Student: What surface does the binder cover on this target, the Stage 0 sporulation protein A homolog from Desulfosporosinus?

Target: MNLIRVLLADDHSVLRKGLKILLDREEDIEVVGEAANGNEACRLAQVLQPDILVLDLSMPELNGFECAKKLKRDLPDMRIVILIRLAKNKNI

Starting binder, an 89-residue miniprotein: QEDAFERIAKAAAKFIKSIGEEAIVIFEFEVDDDEDEDEAVRDVIDSLRRPNESARDRRRRLARFARERAKRARRRGRGGRFLFIVNIQ

Backbone model:
């Protein structure tokens, strides 16, 4: 009853898998699904009905923004955590 | 007892820092007003897509964006809904 269900949407497999491992260590958090693009994230969120969607806007499809708006309208109780990753930079 | 959003944001920040990735900006997507929220999300997306911007200028702009969002969230009493900045170089 205390499980917090999380969907991870991030196309960077190392980050996504690492975050899943860290979250799985929490007794009351369960990663119920993973998506690698915005369309998949939107579809899986509707199916899985997670408590929290972790959405990386750096994913290759610009649909992530539209998906987030649609999901908040359709699933107002689901919380959306936005991640923005910057490109790796050697010079600064 | 601790808010799930904060726990997840902390886990993400901790992991990103441990693998030495560049700066990451974390915030909760909010739906306050249709027009204001759309503009905020559009500004975030535009920050990823500016074609003539150096990586250094992008980092500075995103850092400013993150600070402004955090200040706005605190002034509105939304302490669990604000931005984390992990590593900005």
């Amino acid at each position: 009853m205390n499980l917090i269900r999380v969907l991870l949407a991030d196309d960077h497999s190392v980050l996504r898998k690492g975050l899943k491992i860290l979250l799985d260590r929490e007794e009351d958090i369960e990663v119920v699904g993973e998506a690698a693009n915005g369309n998949e994230a939107c579809r899986l969120a509707q199916v899985l009905q997670p408590d929290i969607l972790v959405l990386d806007l750096s994913m290759p499809e610009l649909n992530g923004f539209e998906c987030a708006k649609k999901l908040k309208r359709d699933l107002p109780d689901m919380r959306i955590v936005i991640l923005i990753r910057l490109a790796k930079n050697k010079n600064i | 007892q601790e808010d799930a959003f904060e726990r997840i944001a902390k886990a993400a920040a901790k992991f990103i820092k441990s693998i030495g990735e560049e700066a990451i900006v974390i915030f909760e997507f909010e739906v306050d007003d249709d027009e204001d929220e759309d503009e905020a999300v559009r500004d975030v997306i535009d920050s990823l897509r500016r074609p003539n911007e150096s990586a250094r200028d992008r980092r500075r702009r995103l850092a400013r964006f993150a600070r402004e969002r955090a200040k706005r969230a605190r002034r509105r009493g939304r302490g669990g809904r604000f931005l984390f900045i992990v590593n900005i170089q």

Tutor: A largely hydrophobic one. The binder's first strand pairs with the target strand running from Ile80 to Leu86. Its first helix covers target Leu15, Leu19 and Leu22, while its second lies against target Phe65. All structures and binding effects here are computed, not measured.

Student: What happens with binder Phe15 to Val and Asp38 to Tyr? Phe15 touches target Leu15, Gly18 and Leu22, and Asp38 forms a salt bridge with Lys69.

Tutor: The modelled interaction gets stronger, and this mutant becomes the reference. Val15 keeps those neighbors, while Tyr38 rests against target Phe65 and Lys69 and hydrogen-bonds to Glu66. The ring may bury more surface than aspartate, though either mutation could be responsible.

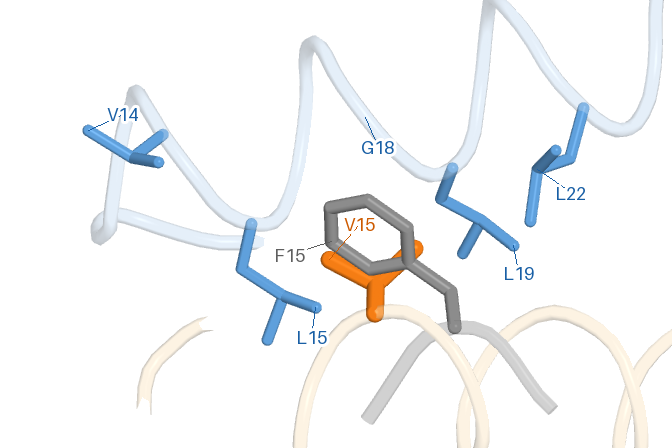
Binder Phe15 to Val near target Leu15, Gly18 and Leu22, with the old side chain gray, the new one orange and target residues blue. These views use one predicted model apiece and draw its polar contacts as dashes; the text follows the consensus of the predictions, so the two can differ.

Student: And binder Glu22 to Pro with Phe29 to Leu? Glu22 makes a backbone hydrogen bond to target Leu86, and Phe29 sits among Phe65, Ala68, Lys69, Lys72, Ile80 and Ile82.

Tutor: It ranks about level, so the reference stays. Pro22 loses the hydrogen bond but touches target Leu86 and Lys88, and Leu29 retains Lys72 and Ile80. A new salt bridge from binder Arg42 to target Glu66 may offset the losses.

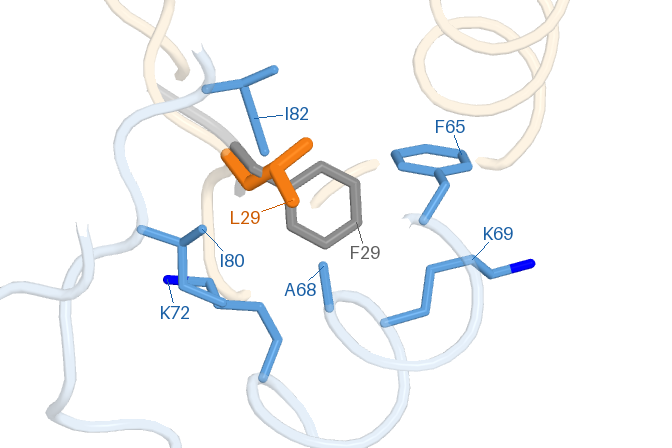
Binder Phe29 to Leu among target Phe65, Lys72, Ile80 and Ile82.

Student: What about binder Arg7 to Asn and Ile8 to Met? Arg7 pairs with target Glu26 and Asp28, while Ile8 contacts Leu23, Ile52 and Val54.

Tutor: This ranks far lower, and no reliable binding arrangement emerges. Asparagine cannot form salt bridges and methionine is more flexible than isoleucine, so either could unsettle the first helix.

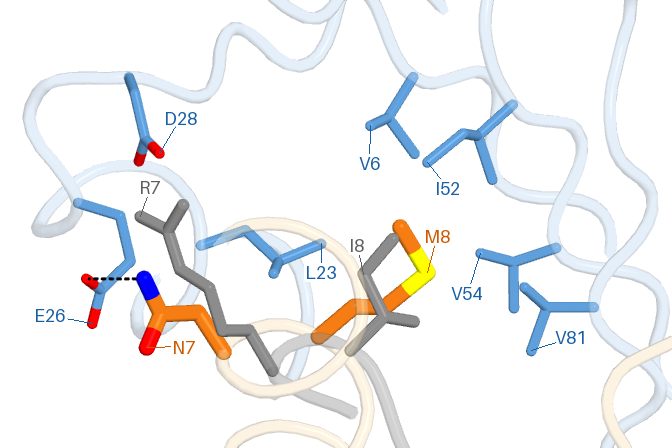
Binder Arg7 to Asn and Ile8 to Met near target Leu23, Glu26, Asp28 and Ile52.

Student: Suppose that same Ile8 goes to Ala, with binder Arg42 to Lys, where the arginine grazes target Leu62?

Tutor: That is expected to reduce affinity. Ala8 only brushes target Leu19 and Leu23, and Lys42 only brushes Phe65. The binder shifts, and its Phe29 loses a backbone bond to target Ile80. Alanine probably leaves a hydrophobic hollow underfilled.

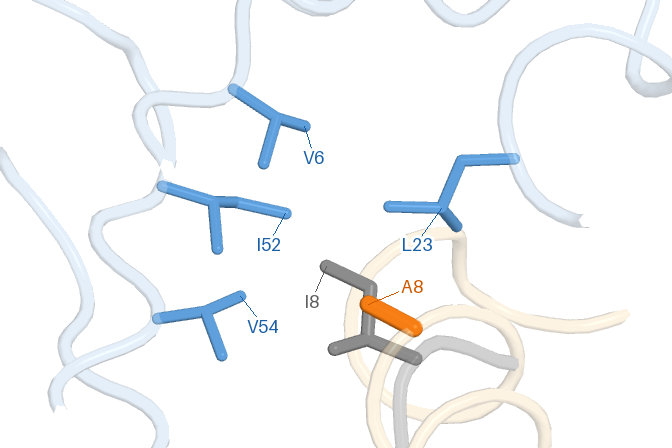
Binder Ile8 to Ala near target Leu23, Ile52 and Val54.

Student: Binder Ala4 lightly touches target Ile4, Ile52 and Arg79. How does Ala4 to Trp fare?

Tutor: The ranking is essentially unchanged, and alanine stays. Trp4 lies against target Ile52, Arg79 and Val81, but binder Asp3 loses its salt bridge to Arg79, perhaps cancelling the gain.

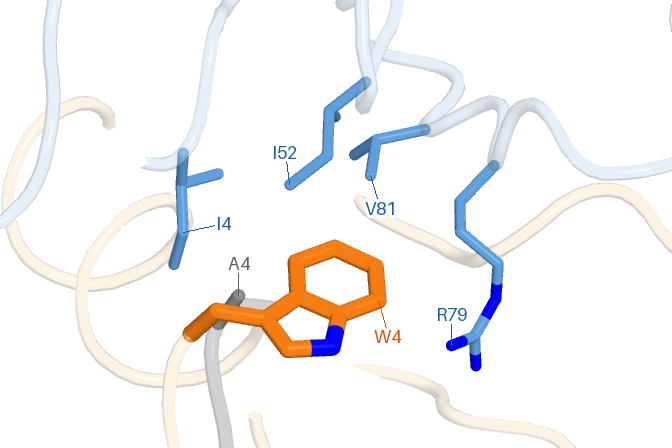
Binder Ala4 to Trp beside target Ile52, Arg79 and Val81.

Student: How about binder Ala12 to Ile with Ile24 to Ala? Ala12 touches target Leu19, and Ile24 skims Leu83 and Ile84.

Tutor: The modelled interaction gets much stronger, making this the reference. Ile12 reaches target Leu83 as well as Leu19, and Ala24 contacts Arg85. Moving bulk from strand to helix may fill this hydrophobic space better, but the two effects cannot be separated.

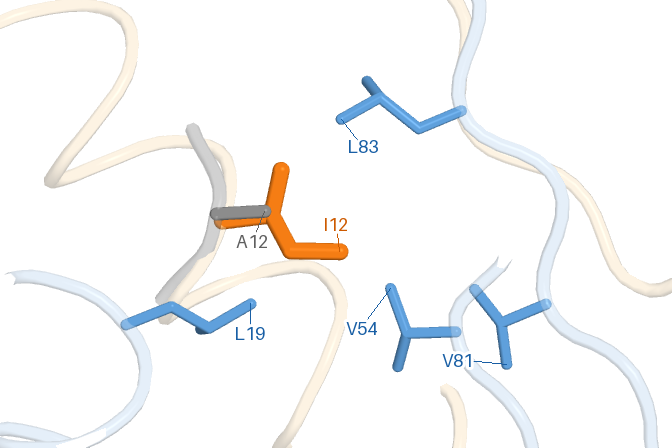
Binder Ala12 to Ile near target Leu19 and Leu83.

Student: Binder Leu62, in the third helix, rests on target Ile84. What does Leu62 to Phe do?

Tutor: It is expected to enhance affinity and is carried forward. Phe62 spans target Ile84, Arg85 and Leu86, so the broad ring likely covers this strand more fully.

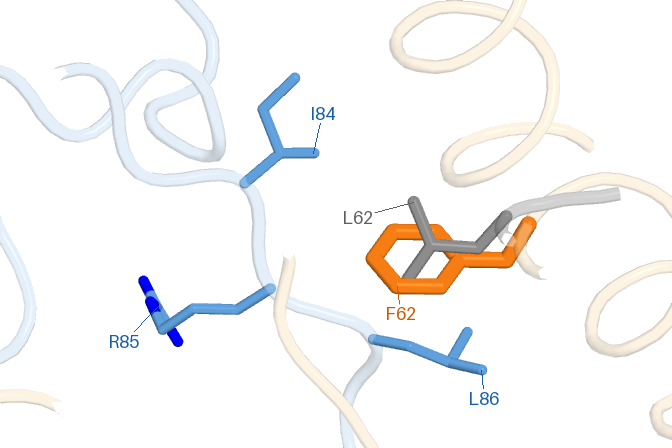
Binder Leu62 to Phe beside target Ile84, Arg85 and Leu86.

Student: What if binder Glu22 to Pro comes with Asn52 to Gly? Glu22 touches and backbone-bonds to target Leu86, while Asn52 has no lasting target contact.

Tutor: The mutant ranks far below the reference. Pro22, lacking a backbone NH, loses that bond and touches target Lys88 instead. Gly52 stays off the target. Since proline was tolerated in an earlier combination, the changed background or a loop loosened by glycine may matter.

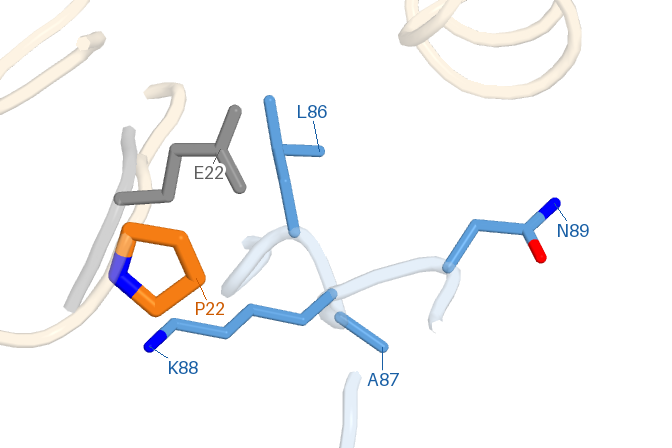
Binder Glu22 to Pro near target Leu86 and Lys88.

Student: And binder Ile19 to Leu with Phe62 to Leu? Ile19 grazes target His12, Val14 and Leu15, and Phe62 covers Ile84 through Leu86.

Tutor: The modelled interaction gets much weaker. Leu19 settles against target Leu15, but Leu62 holds only Leu86. That fits the ring's earlier benefit, although Leu19 may contribute to the drop.

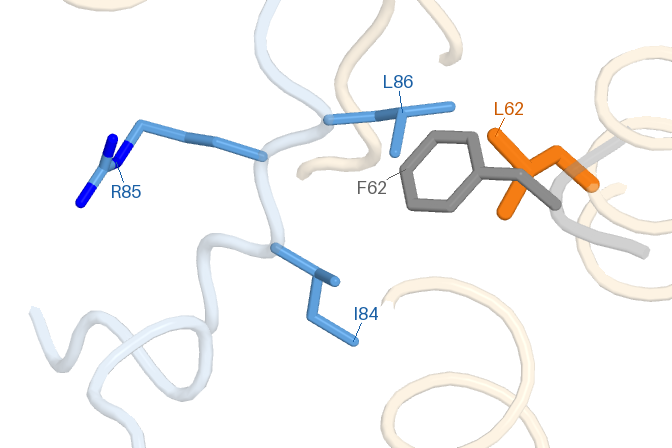
Binder Phe62 to Leu beside target Ile84, Arg85 and Leu86.

Student: What about binder Ile12 to Val, against target Leu19 and Leu83, together with Glu22 to Lys, against Leu86?

Tutor: The pair is expected to reduce affinity sharply. Val12 keeps the same partners, but Lys22 loses the backbone bond, and binder Arg58 and Arg59 leave target Leu86. Valine may fill less space, or lysine may be unwelcome near target Arg85 and Lys88.

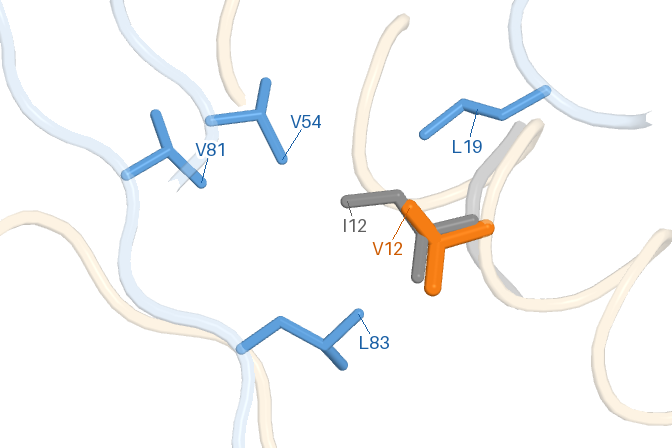
Binder Ile12 to Val near target Leu19 and Leu83.

Student: Binder Glu28 forms a salt bridge with target Arg79, and Ala55 grazes Asn89. What follows from Glu28 to Gln and Ala55 to Ser?

Tutor: A much lower ranking. Neither new residue holds a target contact, and the binder shifts. Losing the charge plausibly frees one end of the paired strand, though serine's part is unresolved.

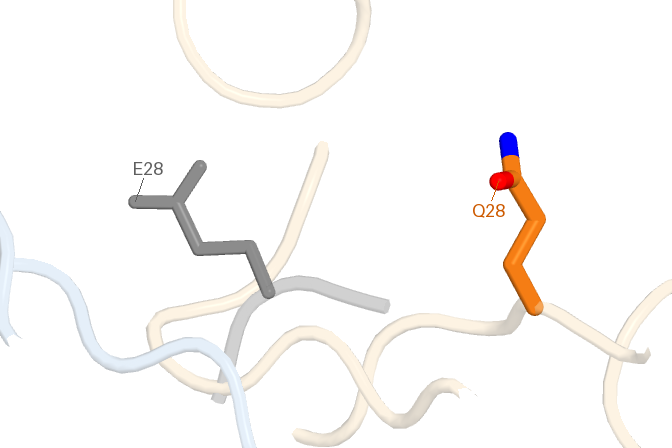
Binder Glu28 to Gln, with the old binder overlaid on the new pose and no target residue near enough to draw.

Student: And binder Ile26 to Asp with Tyr38 to Asn? Ile26 skims target Val81 through Leu83, while Tyr38 lies against Phe65 and Lys69.

Tutor: Predicted binding gets far weaker. The binder moves, Asp26 keeps no contact, and Asn38 hardly reaches the tyrosine's partners. A charge beside a hydrophobic strand and the missing ring could both be costly.

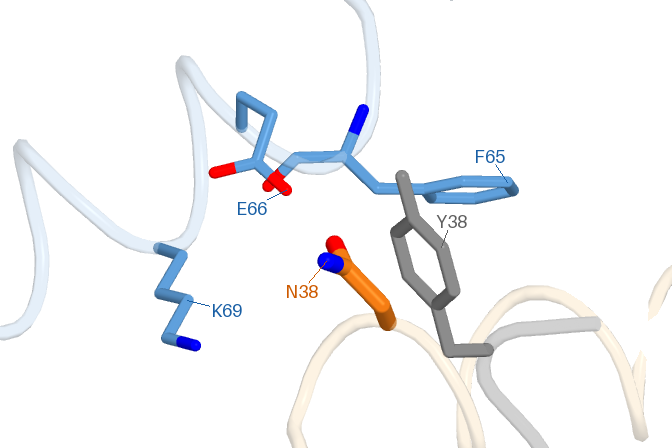
Binder Tyr38 to Asn near target Phe65, Glu66 and Lys69.

Student: Binder Glu53 sits in a loop with no lasting target contact. Does Glu53 to Ile matter?

Tutor: Yes, it ranks far lower. Ile53 also stays clear of the target, so the contacts do not explain the drop.

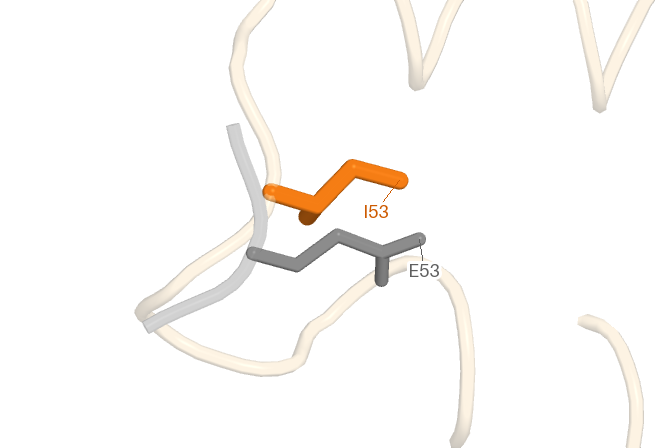
Binder Glu53 to Ile, with the old binder overlaid on the new pose and no target residue within drawing range.

Student: How about binder Phe27 to Asn and Ile45 to Leu? Phe27 touches and backbone-bonds to target Ile82, and Ile45 contacts Leu57.

Tutor: The modelled interaction weakens greatly. The binder shifts, Asn27 detaches, and Leu45 meets target Ile84 instead. Asparagine is polar and a poor strand former, so it may undermine the pairing.

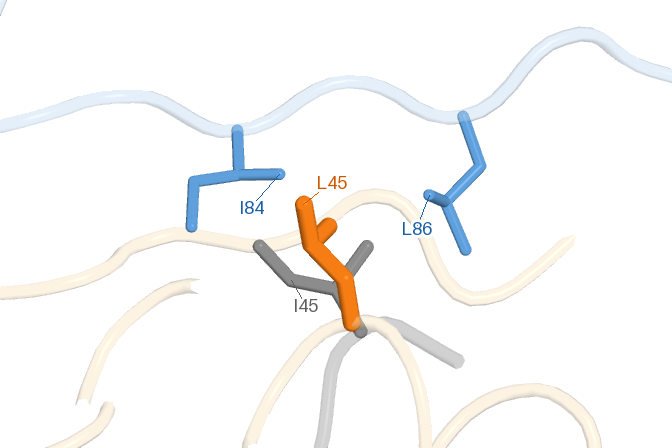
Binder Ile45 to Leu near target Ile84 and Leu86, with the old binder overlaid on the new pose.

Student: What of binder Ile8 to Tyr with Phe62 to His? Ile8 touches target Ile52, and Phe62 covers Ile84 through Leu86.

Tutor: It ranks far lower, with no trustworthy placement of the binder. Tyrosine may crowd its site, and histidine may be too polar for the strand surface.

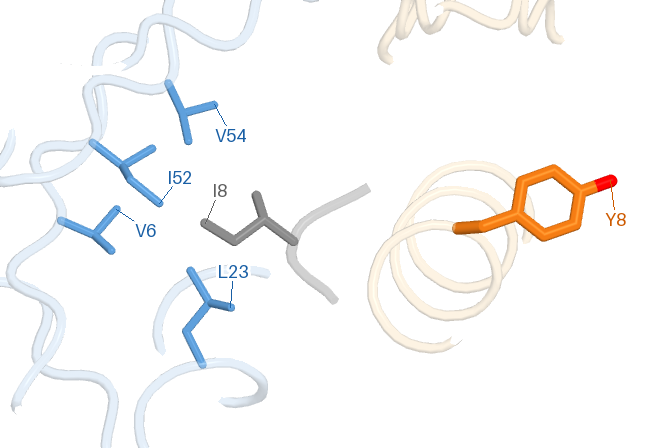
Binder Ile8 to Tyr near target Leu23, Ile52 and Val54, with the mutant overlaid on the reference pose.

Student: And binder Phe62 to Trp with Phe65 to Trp? Both phenylalanines touch target Ile84, and Phe62 also reaches Arg85 and Leu86.

Tutor: A large reduction in affinity is expected. Trp62 only grazes target Leu86, and Trp65 loses contact. The bigger rings probably fit poorly here.

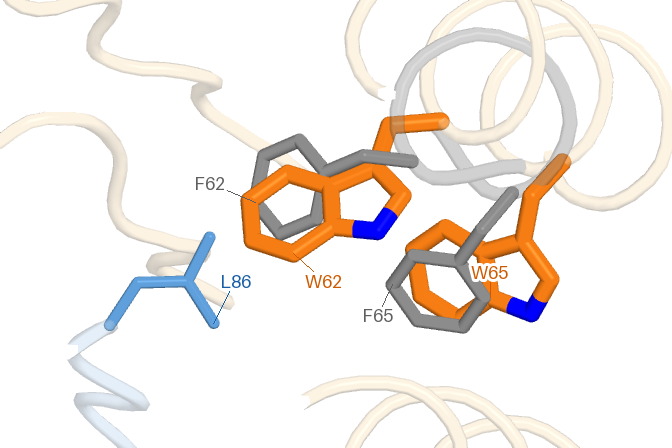
Binder Phe62 to Trp and Phe65 to Trp with target Leu86, the old binder overlaid on the new pose.

Student: Which design comes out best overall?

Tutor: The one combining Ala12 to Ile, Phe15 to Val, Ile24 to Ala, Asp38 to Tyr and Leu62 to Phe. It ranks far above the start, with a confidently predicted interface.

Final binder: QEDAFERIAKAIAKVIKSIGEEAAVIFEFEVDDDEDEYEAVRDVIDSLRRPNESARDRRRRFARFARERAKRARRRGRGGRFLFIVNIQ

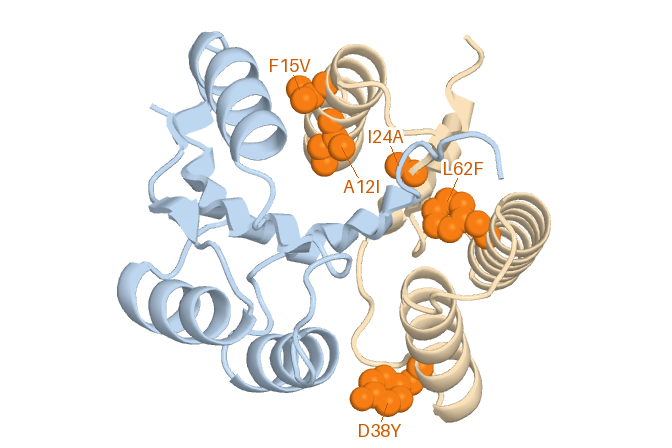
The whole final complex, with the target pale blue, the binder pale orange and side chains that differ from the start as orange spheres.

Student: So what does this target want from a binder?

Tutor: The predictions favor a strand paired with target Ile80 through Leu86, flanked by well-fitted hydrophobic side chains. On the binder, that means isoleucine at 8 and 12, valine at 15, alanine at 24, tyrosine at 38 and phenylalanine at 27, 62 and 65. They also favor keeping binder Arg7 opposite target Glu26 and Asp28, and binder Glu28 opposite target Arg79.

Most of this evidence comes from paired mutations, and Phe62 is the only gain isolated. Within that limit, the predictions argue against polar residues at binder positions 26 and 27, resizing 8, tryptophans at 62 and 65, and assuming that a loop is free to change because it misses the target.